The binder covered a largely hydrophobic surface formed by helix, loop and strand residues of a putative S-adenosylmethionine-dependent methyltransferase from Lactobacillales. The structures and binding effects described here, however plausible, were computed and not measured.

Target sequence: MANLDLQFADKRKYDHVLDIGVGNGATTKYISTHFFCNSIIGIDISEKAIEQAKTKNLENNIRFEKRDIKETQYPSESFELICAFQNHFHWEDLHQSFLEIKRIMSKDGILL

Starting minibinder, 65 residues: RLPFVMKRTRKDGRDFFDVFVGEEVFTYSAEDDSEEETNRVIDPLIAQYLLAQGMSPAEVRARFQ

Modelled complex:
């Protein structure tokens, strides 16, 4: 389970958190228990991964959505914390993916 | 895991990207927020990491299109 670089995150409360590449949802749950998160969305391009994550995580502040990180369609500056612990090495078109991440990162946002 | 941590920071009404690589930090203006400036730092880091994990050079290039 990824727990890298928590030392770079403030002890602040994060309103909106994004977890990219959720697999079975374990990383998303890890984030929800180790950071102060009001809401967290886990995304993955695999419908099967999203369905599996939903069955294992029924907490009210956690949602899972099928989305492509290259083009999430979230509004700009939506997320104060973005985590990419598991699947960043399988992303297609890394240029576009990091452009999209920068777009949706809020002005005090953090990418881990 | 990404081979870096990135923070968007606001100081005196201006935005910056701070890229943390181990114990080093590289700071870039977010004024242009252009693909070229941040990608010059991030892309080599990711490419070297992927090569070190055993990915072929051709596969790495395909990931950056």
């Amino acid at each position: 389970m990824a727990n890298l670089d928590l030392q770079f995150a403030d002890k602040r409360k994060y309103d909106h958190v994004l977890d990219i590449g959720v697999g079975n949802g374990a990383t998303t749950k890890y984030i929800s228990t180790h950071f102060f998160c009001n809401s967290i969305i886990g995304i993955d391009i695999s419908e099967k991964a999203i369905e599996q994550a939903k069955t294992k995580n029924l907490e009210n502040n956690i949602r899972f959505e099928k989305r492509d990180i290259k083009e999430t369609q979230y509004p700009s500056e939506s997320f104060e914390l973005i985590c990419a612990f598991q699947n960043h090495f399988h992303w297609e078109d890394l240029h576009q993916s990091f452009l999209e991440i920068k777009r949706i990162m809020s002005k005090d946002g953090i990418l881990l | 895991r990404l081979p870096f941590v990135m923070k968007r920071t606001r100081k005196d009404g201006r935005d910056f990207f701070d890229v943390f690589v181990g114990e080093e930090v590289f700071t870039y203006s977010a004024e242009d927020d252009s693909e070229e400036e941040t990608n010059r730092v991030i892309d080599p880091l990711i490419a070297q990491y992927l090569l070190a994990q055993g990915m072929s050079p051709a596969e790495v290039r395909a990931r950056f299109q």

At the start, the binder's first strand paired with the backbone of target Gly109 and Leu111, while its first helix lay against target His95, Phe98 and Leu99. Each step made several swaps in the best design so far and was judged against it.

Step 1 made T9S in the first strand, D32E in a loop, and E35W and L45I in the first helix. Given these swaps, predicted binding rose, and all were kept. The pose shifted: binder Ile45 reached target Phe98, which Leu45 had not, and binder Ile46 gained target Leu94 and His95. Binder Trp35 lost the glutamate's contact with target Leu99, and binder Leu2 lost its packing. Closer hydrophobic packing of the helix may have outweighed these losses.

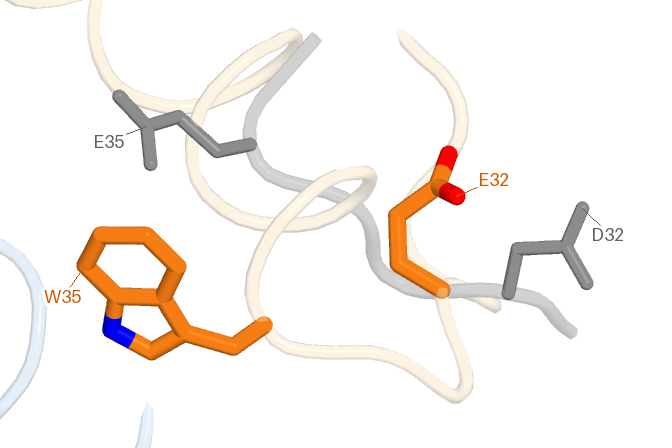
E35W and D32E, with no target residue near enough to draw; close-ups show old side chains gray, new ones orange and target residues blue. Here and below, any dashes link polar atoms that lie close in one sampled model; the text counts only contacts that most of the models share.

Step 2 made F20R in the second strand and R63K in the second helix. With both present, the binder's hold was expected to loosen, and they were dropped. Binder Lys63 still met target Trp91, and binder Arg20 only grazed target Phe8. The pose moved, however, and binder Ile42 and Ile45 left target Leu99 and Phe98, a possible cause.

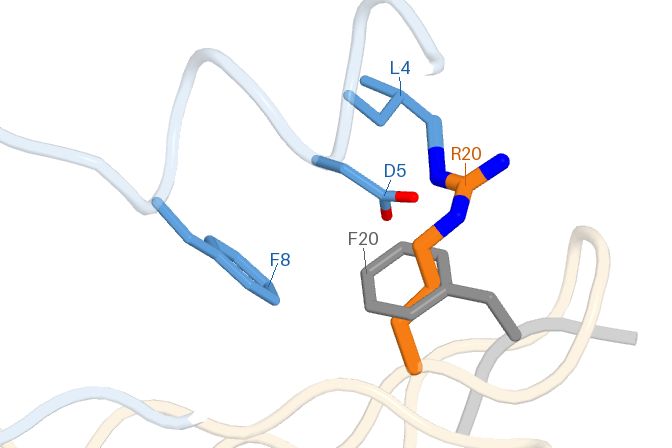
F20R with target Leu4, Asp5 and Phe8.

Step 3 made V5A and K7L in the first strand. These probably left the binder far more weakly bound, as the prediction gave no reliable pose. Binder Val5 had rested on target Phe8 and Leu112, and binder Lys7 on target Ile110. Alanine's single methyl group may have been too small to replace that packing.

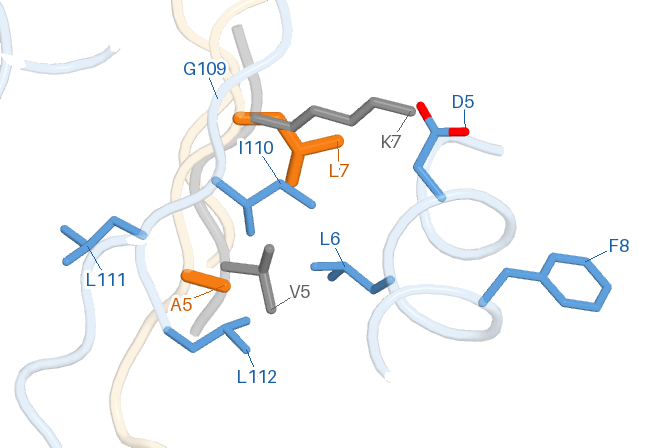
V5A and K7L with target Phe8, Ile110, Leu112 and nearby residues.

Step 4 combined F4A in the opening loop, F20M, and Y49F in the first helix. Predicted binding dropped sharply, and the binder could not be placed with confidence. Binder Phe4 and Tyr49 had both touched target Phe98, with Tyr49 also covering target Phe89 and Leu94. Losing the ring at position 4 or the hydroxyl at 49 could have been responsible.

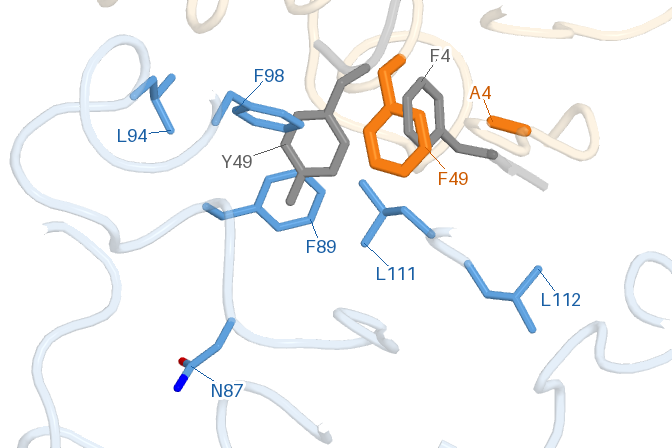
Y49F and F4A with target Phe89, Leu94, Phe98 and nearby residues.

Step 5 paired F4Q with I46D. With these present, the modelled hold loosened greatly and the pose became uncertain. Binder Phe4 had met target Phe98, and binder Ile46 had lain on target Leu94, His95 and Phe98. Burying an amide and a carboxylate there would presumably have cost them their hydration.

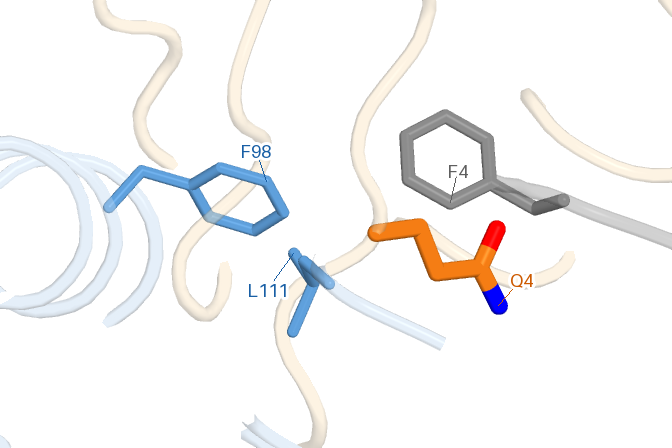
F4Q with target Phe98 and Leu111.

Step 6 made R8Y and F17W in the strands, and D43V and L50Y in the first helix. The variant was predicted to bind much less tightly. The new strand aromatics gained target Met105, but binder Val43 could not make the aspartate's hydrogen bond to target His95. Binder Tyr50 traded target Trp91 and Leu94 for Phe89 as the pose shifted. The added strand contacts apparently did not make up for a disturbed helix.

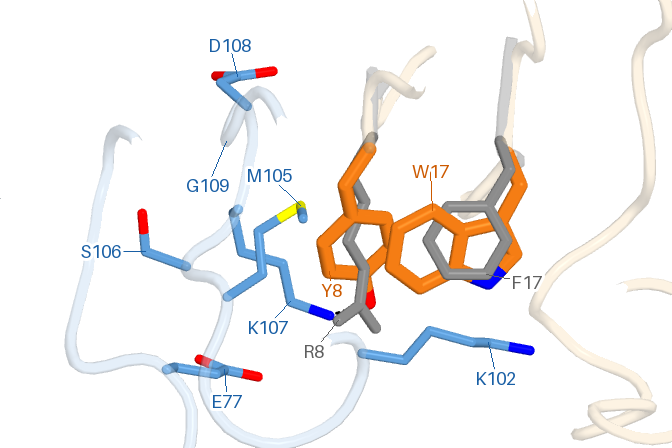
R8Y and F17W with target Lys102, Met105, Lys107 and nearby residues.

Step 7 brought together K7W, R8L and D43Y. Computed binding fell steeply, leaving no dependable pose. Binder Lys7 and Arg8 had lain along target Ile110 and Lys107, and binder Asp43 had hydrogen-bonded to target His95. Bulky or nonpolar side chains may have suited these charged positions poorly.

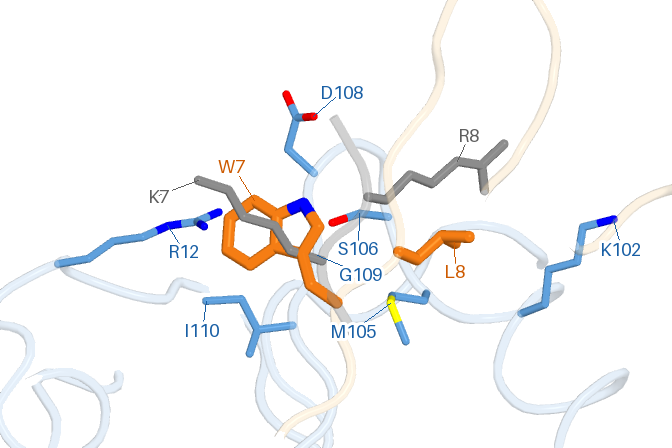
R8L and K7W with target Asp108, Gly109, Ile110 and nearby residues.

Step 8 made I42L and R63E, one in each helix. With this pair, the hold was expected to loosen greatly. Binder residue 42 moved from target Leu99 to Phe98, while binder Ile45 and Tyr49 lost Phe98, so leucine's different branching may have displaced its neighbours. Binder Glu63 still touched target Trp91, although a carboxylate generally suits an aromatic face less well than arginine does.

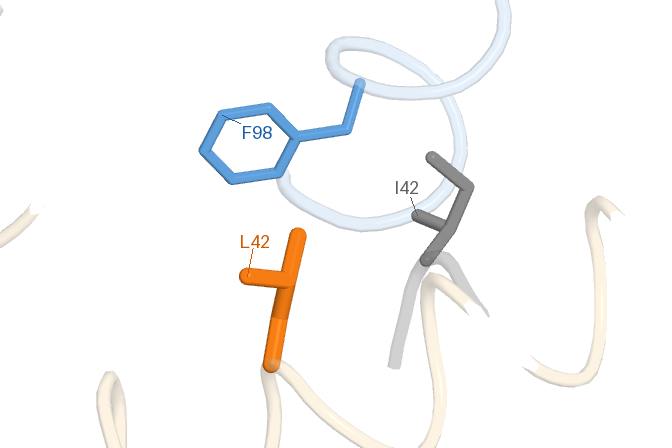
I42L with target Phe98.

Step 9 made M6V in the first strand, F20S, and T38E in the first helix. The variant was predicted to bind about as tightly and was not adopted. Binder Val6 preserved the packing and backbone hydrogen bond with target Leu111, while binder Glu38 rested on target Leu99, which threonine had only brushed. Neither residue at binder position 20 held the target steadily, consistent with this tolerance.

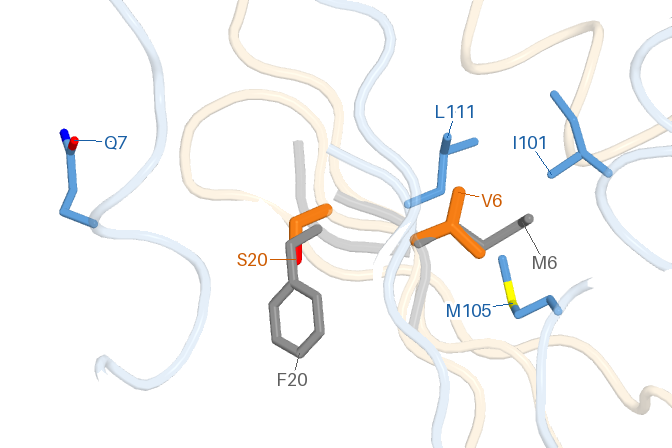
M6V and F20S with target Gln7, Ile101, Met105 and Leu111.

Step 10 combined K7E, I45A, Y49Q and R63L. Predicted binding dropped heavily, and no trustworthy pose remained. The swaps reversed the binder's charge beside target Ile110, removed its arginine from target Trp91 and shrank two side chains covering target Phe98. Any of these could have contributed.

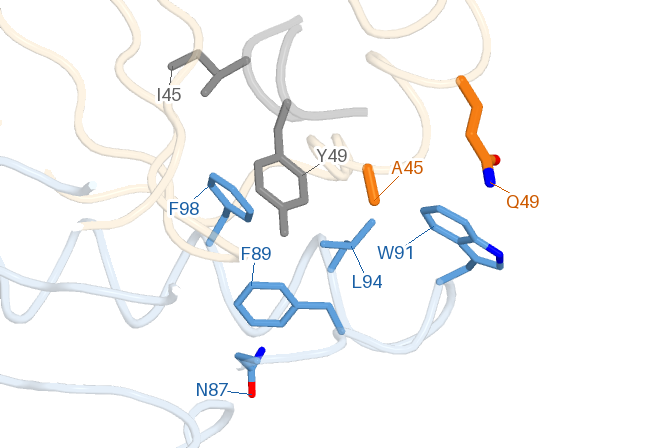
Y49Q and I45A with target Phe89, Leu94, Phe98 and nearby residues.

Step 11 made T38I and L50A in the first helix. With both present, the modelled hold loosened. Binder Ala50 kept target Trp91 but no longer reached Leu94. Binder Ile38 gained target Phe98 as binder Ile45 and Tyr49 lost it, suggesting that the helix had rearranged its packing without improving it.

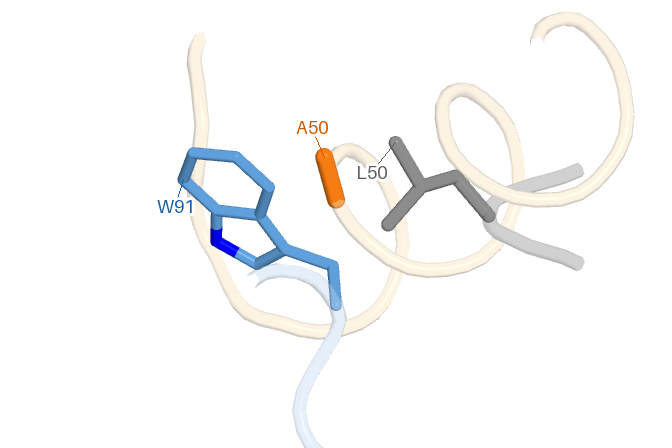
L50A with target Trp91.

Step 12 paired N39D with Y49Q in the same helix. Binding probably became far weaker, with no pose predicted confidently. Binder Asn39 had hydrogen-bonded to target His95, and aspartate lacks its amide donor. Glutamine at binder position 49 offered no ring to cover target Phe89, Leu94 and Phe98.

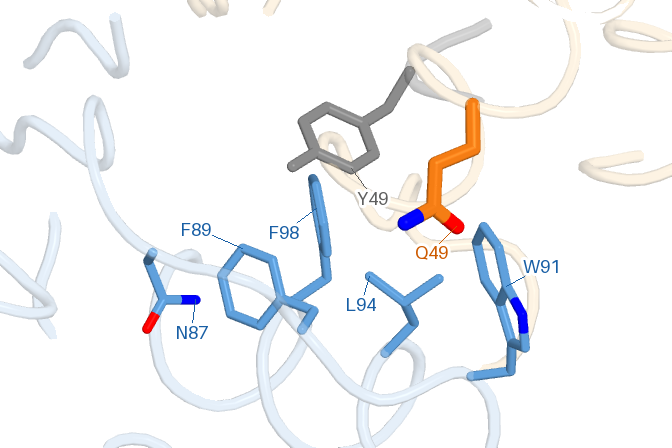
Y49Q with target Phe89, Leu94, Phe98 and nearby residues.

Step 13 made M6I, R8D and D43T. Computed binding fell sharply, and the binder's placement was unresolved. Because target Leu111 had accepted a branched valine in step 9, isoleucine seemed the less likely cause. Suspicion fell more on the binder's charge reversal near target Asp108 and its loss of the aspartate facing target His95.

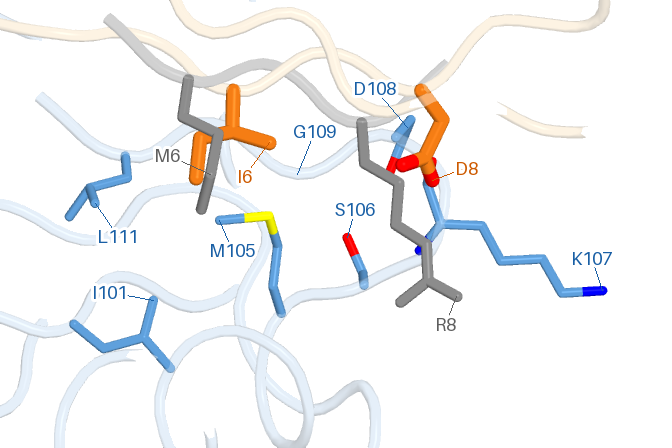
R8D and M6I with target Met105, Asp108, Leu111 and nearby residues.

Step 14 made S9T, N39D, I45L and I46V. With these in place, the predicted hold loosened greatly. Binder Leu45 reached further, to target Ile101, Lys102 and Leu111, but binder Asp39 lost target His95 and binder Val46 kept only Phe98. The backbone bond to target Leu111 passed from binder Met6 to Val5, suggesting a costly slip in strand pairing.

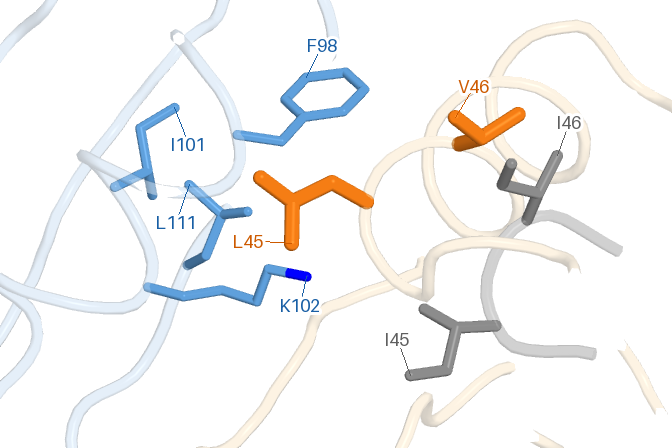
I45L and I46V with target Phe98, Ile101, Lys102 and Leu111.

Step 15 combined P3M in the opening loop with M6F, R8N and F20Y. The variant was expected to bind much less tightly. Binder Met3 gained target Leu6, Ile110 and Leu112, but the pose shifted. Binder Phe6 bonded to the backbone of target Gly109 instead of Leu111, and binder Asn8 lost the Gly109 bond. Again the strand appeared to have slipped.

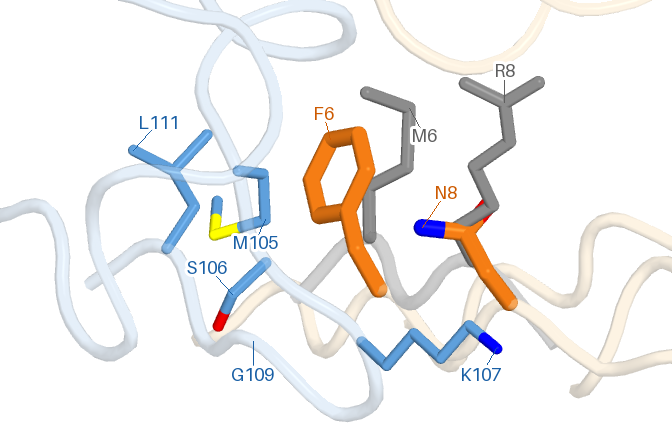
M6F and R8N with target Gly109, Leu111 and nearby residues.

Step 16 made M6L and, in the first helix, P44G. Predicted binding rose, and both were carried forward. Binder Leu6 kept the packing and backbone bond with target Leu111 and also touched target Met105. Binder position 44 made no lasting contact before or after, but removing a proline may have relieved strain in the helix. The two effects could not be separated.

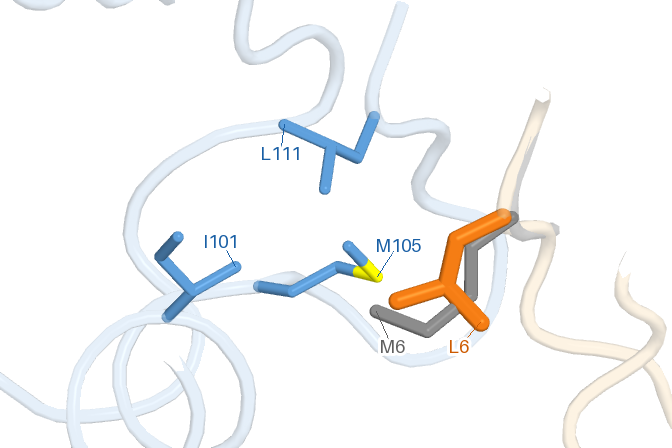
M6L with target Ile101, Met105 and Leu111.

Step 17 made E31P in the third strand, S34D in a loop, and I46T. With these present, the modelled hold tightened, and they were retained. Binder positions 31 and 34 stayed clear of the target, and binder Thr46 kept only target Leu94. Binder Glu32 lost a salt bridge to target Lys102, while binder Leu2 gained target Ala84, Phe89 and Leu111. That packing may have helped, but the contacts did not fully explain the gain.

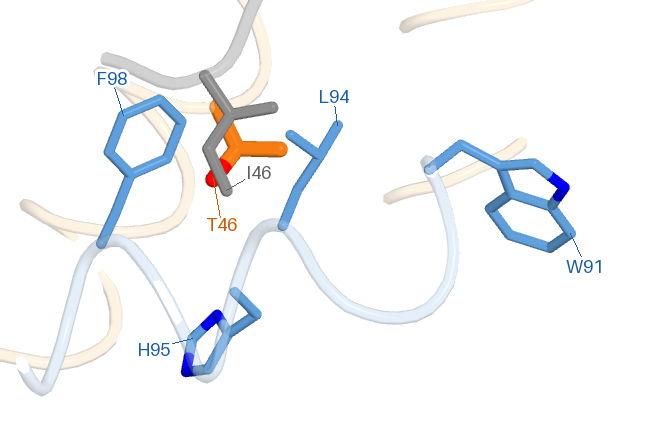
I46T with target Trp91, Leu94, His95 and Phe98.

The best design overall carried the swaps of steps 1, 16 and 17. It had a confidently modelled interface and was predicted to bind far better than the starting binder.

Final sequence: RLPFVLKRSRKDGRDFFDVFVGEEVFTYSAPEDDWEETNRVIDGITAQYLLAQGMSPAEVRARFQ

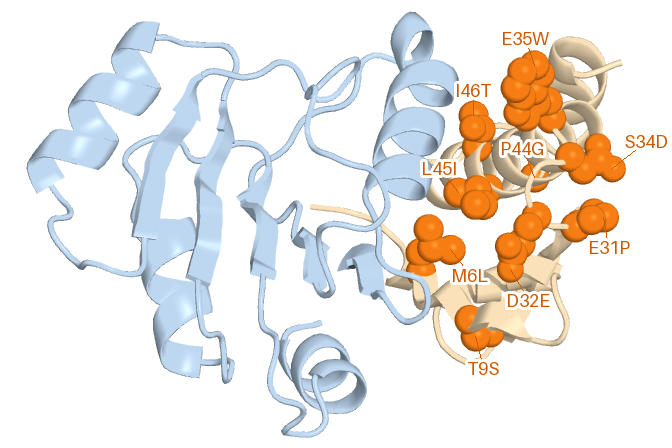
The final complex, with the target pale blue, the binder pale orange and side chains differing from the start as orange spheres.

Although no swap was tested alone, the predictions favored a strand paired in register with target Gly109 and Leu111, through binder Arg8 and a medium-sized nonpolar residue such as Leu6. Binder Val5 and Lys7 supplied packing on target Phe8, Leu112 and Ile110, and binder Arg8 and Arg10 finally formed salt bridges with target Glu77.

Over target Phe89, Leu94, Phe98 and Leu99, they favored hydrophobic and aromatic cover from binder Leu2, Phe4, Ile42, Ile45, Tyr49 and Leu50, with isoleucine or threonine at 46. Target His95 was best served by hydrogen bonds from binder Asn39 and Asp43, and target Trp91 by binder Arg63. The predictions argued against removing the rings at binder positions 4 and 49, replacing Lys7, Arg8 or the partners of target His95, burying a carboxylate at 46, and adding contacts at the expense of strand register.